A binder at this site has to cover exposed hydrophobic side chains while satisfying the charges and backbone groups scattered among them. The target is a pyridoxamine 5'-phosphate oxidase family protein from Actinomycetes, and the binder is a 70-residue minibinder. Every structure and outcome here reflects a computational prediction, not a laboratory measurement.

Target sequence: MPENLTGAPLPILDRWVAEADAAGLPLPSTMTLATADAAGAPHARTVLVTQIGHQGLRFHSSTPTSKTEDIAANPRVSAVFHWPALGRQVILTGTARELPAEVSDAAYPTRPRQLQLVAWAYQDLATQEPGTDGEIDQTRIRERFDAAASREPLTRPAGWTTLELSPRRIDFWQAGTEDTPPTKTRFTRPDGADAWRVVDTLP

Starting binder: DEIDLNEIIFLPYEEFQELMDKEFQKIARKFGLSLEELFSGKGSKKAREEYRKALKAYNLYMEIFLNFSN

This is the structural model for those sequences.
């Protein structure tokens, strides 16, 4: 049953993610993120959102990558969450930026230990083999993973970072029922504002 | 019976997907569920616990995979 959506949209999105998680859906907090380079050429991939706050969404990435280079050159982004089992979709339009290193330092120990170790493995390989065009032996990755596992304490490698998507528009789509049509609710705000306007729109 | 998180993260993507598909099918059969029911939150407390263990491995692999995508 579609619900009437009012108030602030980022708490609504956070609740929808929590509901997808409670339903046991795999990857409940992933979104497809579209970026563009300085010339406007589009690129897209899926990213995992680890925090939804009042100002935006946070996700992590190794750096440099295509997505971090695009965002540095062109901050305009779009993103999509989709939970087909719940008949729900959310589309975000706004900007993204890399956050200060202190944010990543605080986030890193909250991630699974295996990810923390892989982040070091990838940085060590990138440092020792610059210009290698992506051909990596799994044996070498495992060796660096094991080497990182012997460190204590494990600190964040510089090549792992946090980005924030700050939306100016968020569209919530809800599938209809036998007796109700699908709905789309649009929240908009000026860039950087705290207050949102809300309207229902055509699907 | 137990998925080794330190080993699964090194599987090639296609092998990982096949492994996890078989694991979710095994859980569904064990508890008399369809895959759709399993992924929709159905089942006994014990079914949910076994599903959550497999899901933990799946989500870990995917988090690592996605962190290093372009």

The binder docks mainly through helix 4 and the tail after it, with support from helix 1. Each candidate mutates the incumbent, the best design so far, and replaces it only by ranking better.

## Phe39Gly, Ile64Met, Ser69Tyr

Phe39Gly with Ile64Met and Ser69Tyr: a worse predicted binder. In helix 4, Met64 keeps the target's Leu115 and Val118 but loses Gln114. In the tail, Tyr69 trades a backbone hydrogen bond to target Lys67 for a bond to Gln138. Glycine may loosen helix 3, since nearby Gly41 loses its backbone bond to target Ala23.

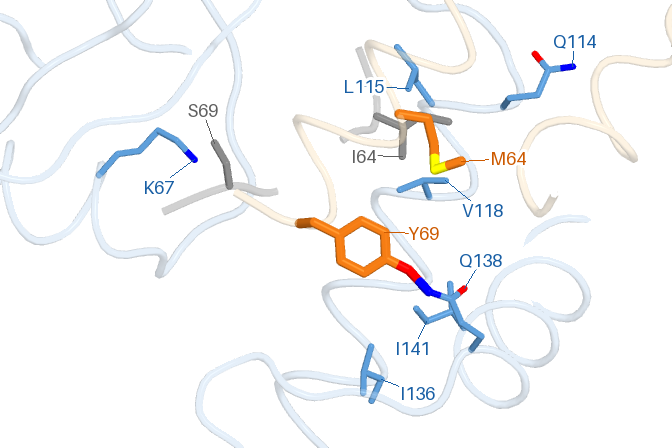
Ile64Met and Ser69Tyr, old side chains gray and new ones orange, with target Lys67, Leu115, Val118 and Gln138 in blue. The close-ups each come from a single predicted structure, whose polar contacts are dashed; the description keeps to bonds found in a majority of the models.

## Tyr51Arg, Asn59Gly

The predicted outcome of Tyr51Arg and Asn59Gly is essentially no change in target engagement. Both helix 4 positions give up hydrogen bonds to the target backbone, at Gly24 and Leu27 respectively, although Arg51 still rests against Gly24. Those bonds appear dispensable.

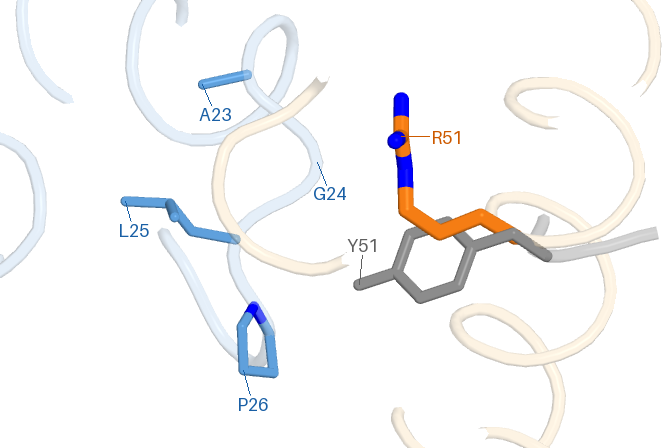
Tyr51Arg beside target Gly24 and Pro26.

## Leu66Phe, Asn67Thr, Ser69Asn

The takeaway for Leu66Phe, Asn67Thr and Ser69Asn: predicted binding improves. Near the end of helix 4, Phe66 reaches beyond the target's Thr46 to Leu27 and Thr30. Thr67 exchanges contacts with target His60, Leu115 and Trp160 for Ser61, keeping its backbone pairing with Ser62. Asn69 preserves the bond to target Lys67. Broader packing at 66 may help, but no mutation is isolated. All three carry forward.

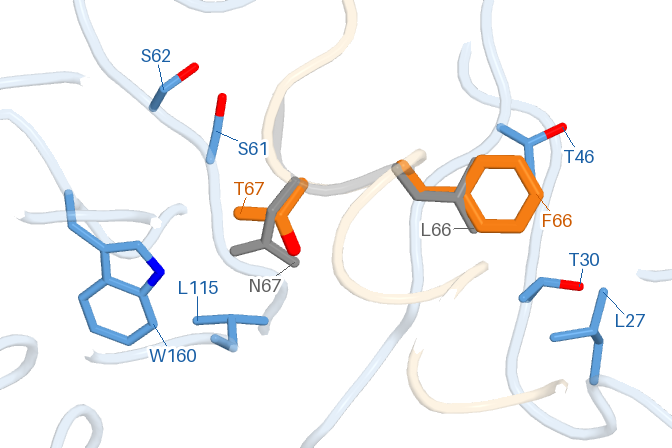
Leu66Phe and Asn67Thr with target Leu27, Thr30, Thr46, Ser61 and Ser62.

## Glu7Asp, Ile64Leu

Evaluated together, Glu7Asp and Ile64Leu hurt predicted binding. Asp7, in helix 1, retains the salt bridge to target Arg142. Leu64 shifts from the target's Gln114 toward Tyr122, and binder Arg52 loses its salt bridge to target Asp21. These changes do not reveal which mutation is responsible.

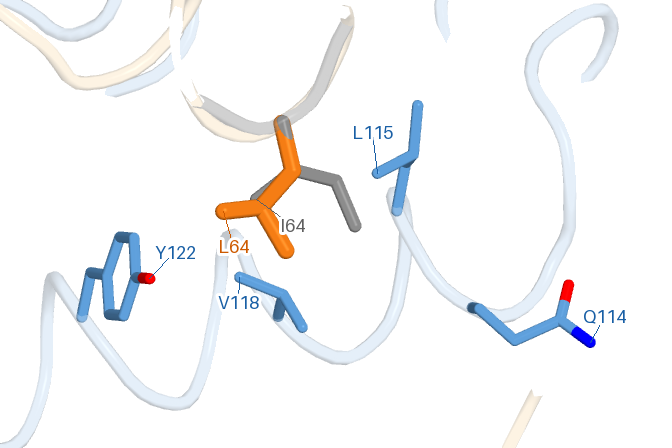
Ile64Leu among target Gln114, Leu115, Val118 and Tyr122.

## Leu55Ala, Leu60Asp

Built from the incumbent, the Leu55Ala and Leu60Asp candidate is the weaker predicted binder. Both mutations strip hydrophobic surface from helix 4. Ala55 no longer reaches target Pro26, and Asp60 keeps target Pro112 but loses Gln114. Binder Arg52 also releases target Asp21 and Ala22. Lost packing and a charge against proline are plausible costs.

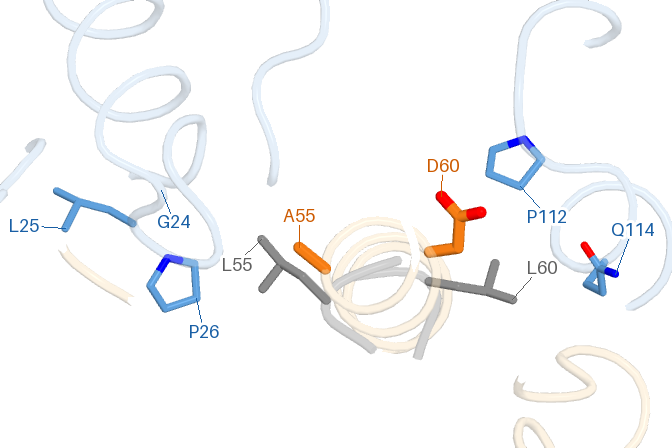
Leu55Ala and Leu60Asp with target Pro26, Pro112 and Gln114.

## Tyr51Ser, Ile64Leu, Phe68Val

Under Tyr51Ser, Ile64Leu and Phe68Val, the modelled interface becomes neither clearly stronger nor weaker. Ser51 leaves target Gly24, and Leu64 holds only target Val118. Phe68, at the end of helix 4, fills a pocket of target Ser62, Val118, Ala119, Tyr122 and Trp160, where valine reaches only Tyr122. New packing elsewhere on the target's Ala23, Gly24 and Leu27 may compensate.

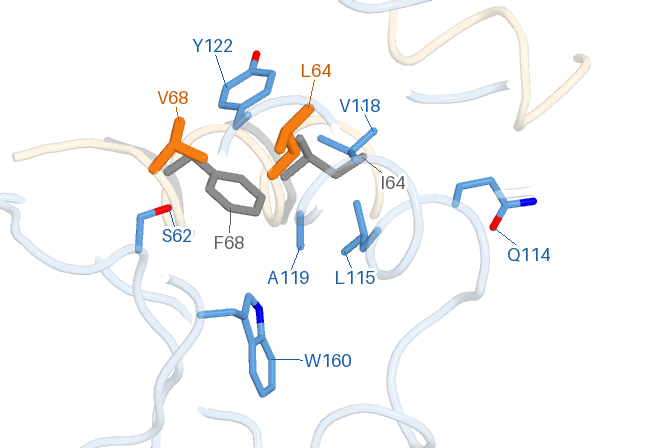
Phe68Val and Ile64Leu with target Val118, Ala119, Tyr122 and Trp160.

## Phe39Arg, Leu60Lys

Phe39Arg with Leu60Lys: a far worse predicted binder. Arg39 only grazes the target, as phenylalanine does, but Lys60 abandons the leucine's packing against target Pro112 and Gln114. The bond from binder Gly41 to target Ala23 also disappears. Both charges at 60 now accompany losses, suggesting a preference for a hydrophobic side chain.

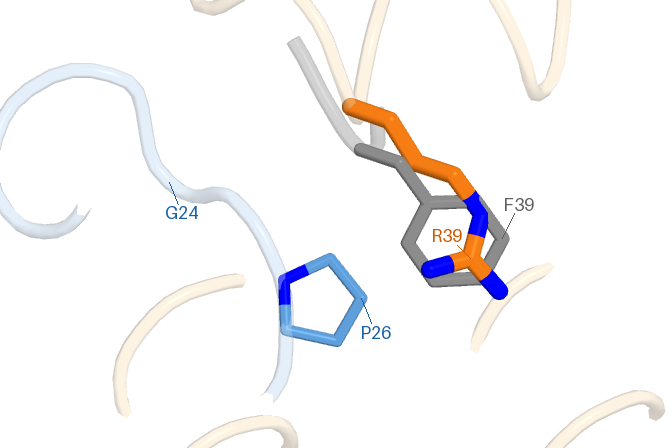
Phe39Arg near target Gly24 and Pro26.

## Ser40Gln, Tyr58Ile

For Ser40Gln and Tyr58Ile, the computed outcome is about the same engagement. Gln40, in helix 3, loses a marginal contact with target Ala23, and Ile58 merely brushes target Pro26 and Leu27, which tyrosine covers from helix 4. Binder Gly41 again loses its backbone bond, so that loss alone probably does not explain the earlier setbacks.

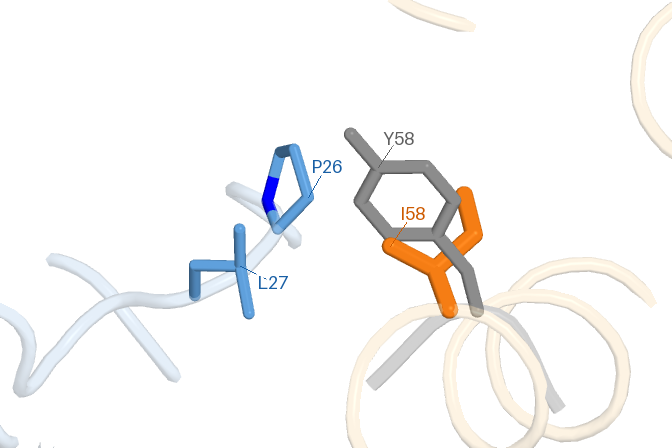
Tyr58Ile beside target Pro26 and Leu27.

## Tyr51Phe, Ile64Thr

The takeaway for Tyr51Phe and Ile64Thr: predicted binding deteriorates. Phe51 lacks the hydroxyl that bonds to target Gly24, while Thr64 keeps target Val118 but loses Gln114 and Leu115. Because other changes at 51 are tolerated, the likelier cause is a small polar side chain at 64 facing a hydrophobic patch.

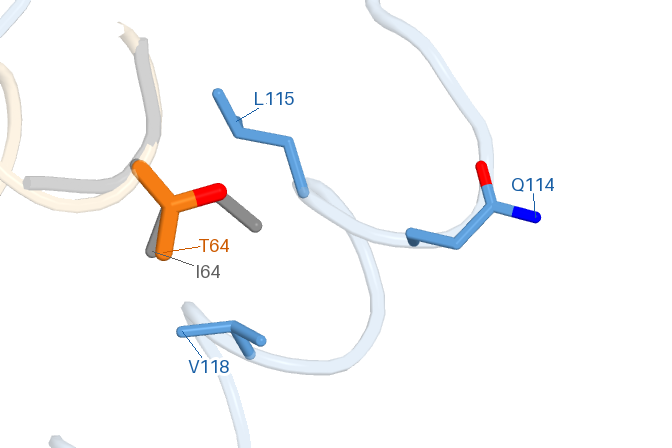
Ile64Thr with target Gln114, Leu115 and Val118.

## Phe10Trp, Phe68Asp

Assessed as a pair, Phe10Trp and Phe68Asp severely hurt predicted binding. Trp10 preserves helix 1's contacts with target Ile141, Arg142 and Phe145. Asp68 hydrogen-bonds to target Ser62 but leaves the rest of the pocket, and binder Thr67 loses its hold on target Ser61 and Ser62. The cost of stripping water from a carboxylate in this largely nonpolar pocket is a likely explanation.

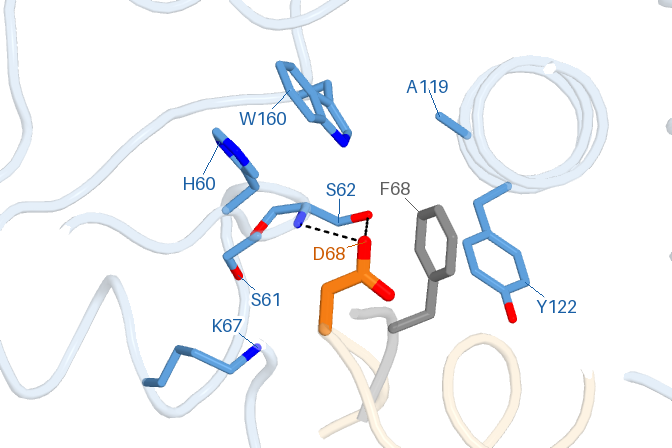
Phe68Asp with target Ser61, Ser62, Ala119, Tyr122 and Trp160.

## Asn59Arg, Phe66Gln

Made from the incumbent, the Asn59Arg and Phe66Gln candidate is the stronger predicted binder. Where Asn59 hardly meets the target, Arg59 forms a salt bridge with its Asp21, bonds to the backbone of Leu25 and Pro26, and lies against Pro28. Arginine's reach and hydrogen-bond donors seem well suited to this loop. Gln66 trades target Leu27 for Val47 and adds hydrogen bonds to Thr30 and Thr46. Both mutations carry forward.

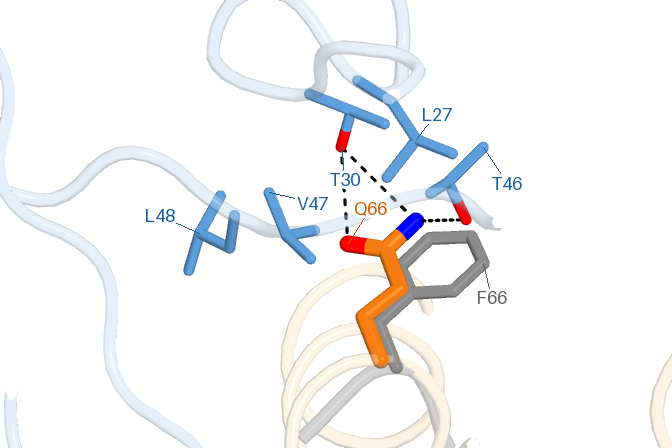
Phe66Gln with target Leu27, Thr30, Thr46 and Val47.

## Glu2Asp, Leu5Glu, Lys26Arg

Under Glu2Asp, Leu5Glu and Lys26Arg, the interface is expected to stay about as strong. Position 2, near the N-terminus, and position 26, in helix 2, make no lasting target contact before or after. Position 5, in helix 1, only skims target Gln114 either way.

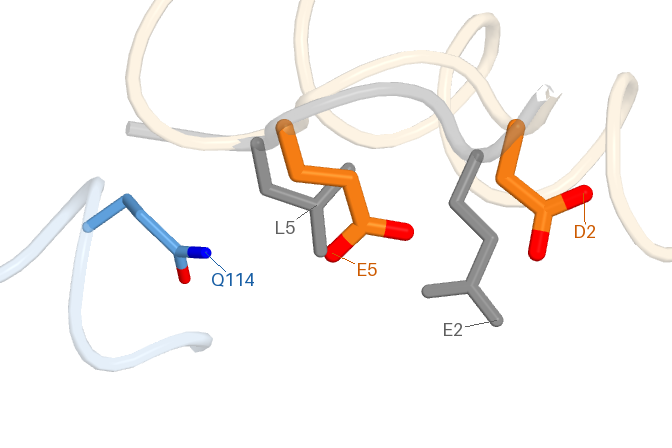
Leu5Glu and Glu2Asp with target Gln114.

## Tyr58Ile, Leu60Ser, Glu63Tyr

Tyr58Ile with Leu60Ser and Glu63Tyr: a much worse predicted binder. It cannot be placed reliably on the target, so its new contacts are unknown. In the incumbent's helix 4, Glu63 pairs with target Arg111 and lies against Leu48, Pro112 and Leu115. Since Tyr58Ile is tolerated earlier, suspicion falls on removing that glutamate, Leu60 or both.

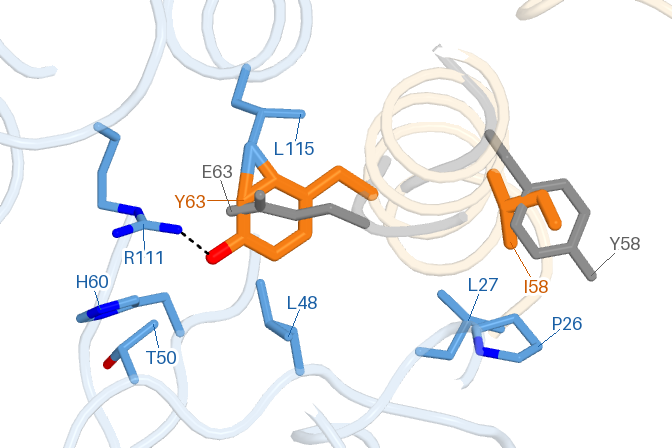
Glu63Tyr and Tyr58Ile with target Pro26, Leu27, Leu48, Arg111 and Leu115.

## Gln25Ser, Gln66Phe

The predicted outcome of Gln25Ser and Gln66Phe is little change in engagement. Position 25, in helix 2, stays off the interface. Phe66 regains target Leu27 while giving up the hydrogen bonds to Thr30 and Thr46. Packing and polar bonding seem interchangeable here, which points to Arg59 as the main source of the earlier gain. The incumbent keeps Gln66.

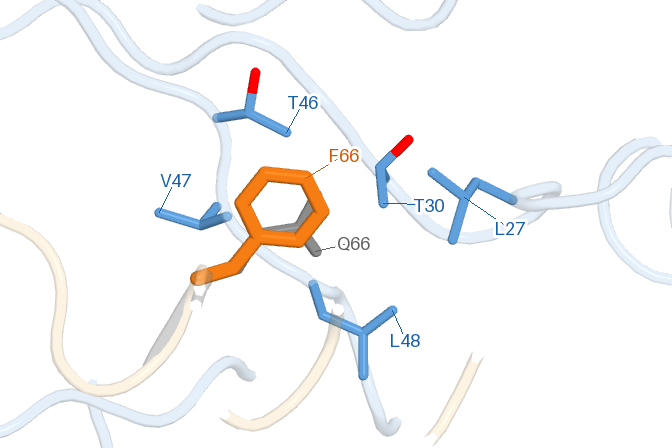
Gln66Phe with target Leu27, Thr30 and Thr46.

## Tyr51Leu, Tyr58Leu, Phe68Asn

The takeaway for Tyr51Leu, Tyr58Leu and Phe68Asn: computed binding holds roughly steady. The leucines maintain packing against target Gly24, Pro26 and Leu27. Asn68 loses target Val118 and Ala119 but keeps Tyr122 and bonds to Ser62. Tolerance of this neutral amide suggests that aspartate's problem is its charge, though the accompanying mutations differ.

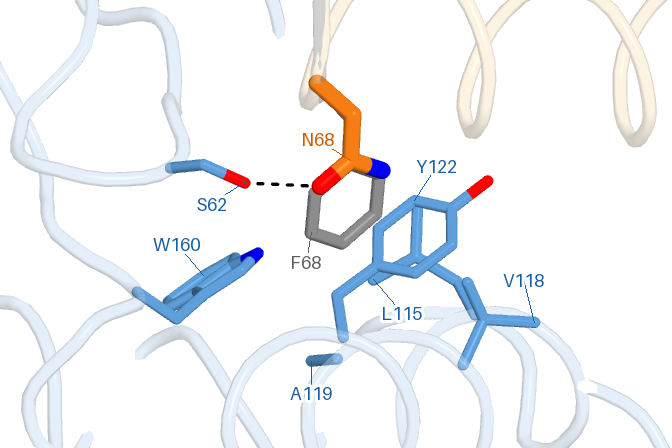
Phe68Asn with target Ser62, Val118, Ala119 and Tyr122.

## Arg59Asn, Asn69Ser

Evaluated together, the reversions Arg59Asn and Asn69Ser hurt predicted binding. Asn59 loses the salt bridge to target Asp21 and the bonds to the adjoining loop. Ser69 keeps its backbone bond to target Lys67 but drops Asn69's further contacts with target Arg45, Thr46 and Lys67. Either loss could contribute.

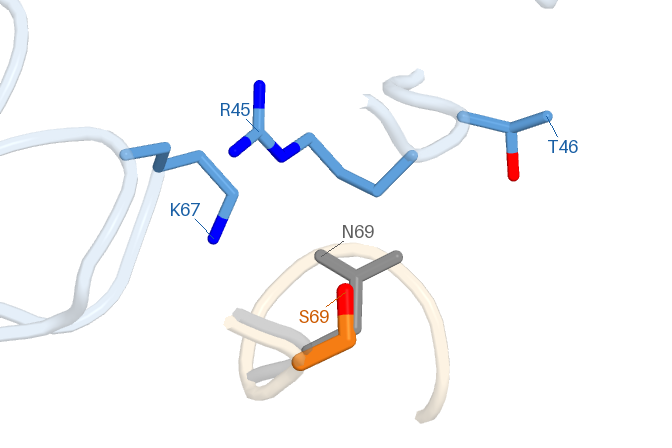
Asn69Ser with target Arg45, Thr46 and Lys67.

## What the target favors

The best design carries Asn59Arg, Leu66Gln, Asn67Thr and Ser69Asn. It has a confidently modelled interface and ranks far above the start in predicted binding.

Final binder: DEIDLNEIIFLPYEEFQELMDKEFQKIARKFGLSLEELFSGKGSKKAREEYRKALKAYRLYMEIFQTFNN

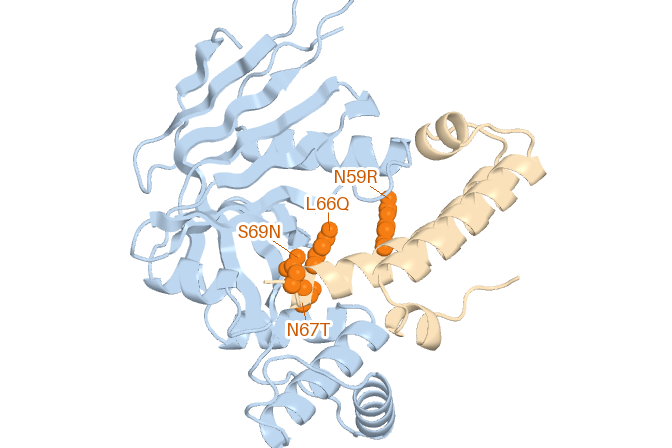
The final complex, target pale blue and binder pale orange, with side chains that differ from the start as orange spheres.

The predictions favor an interface carried by helix 4, although grouped mutations make each assignment an inference. They favor arginine at 59 for the target's Asp21 and nearby backbone, leucine at 60 against target Pro112, glutamate at 63 opposite target Arg111, and isoleucine at 64 on target Leu115 and Val118. Position 66 accepts glutamine or phenylalanine, while Thr67 and Asn69 supply hydrogen bonds around target Ser62 and Lys67. In helix 1, Glu7 and Phe10 offer an acid and an aromatic ring to target Arg142 and Phe145, though their necessity is untested.

Binder positions 51 and 58 tolerate substitution, and 68 accepts the smaller neutral valine and asparagine. The predictions argue against charged or small polar residues at 60, threonine at 64 and aspartate at 68, and suggest caution in replacing Phe39, Leu55 or Glu63.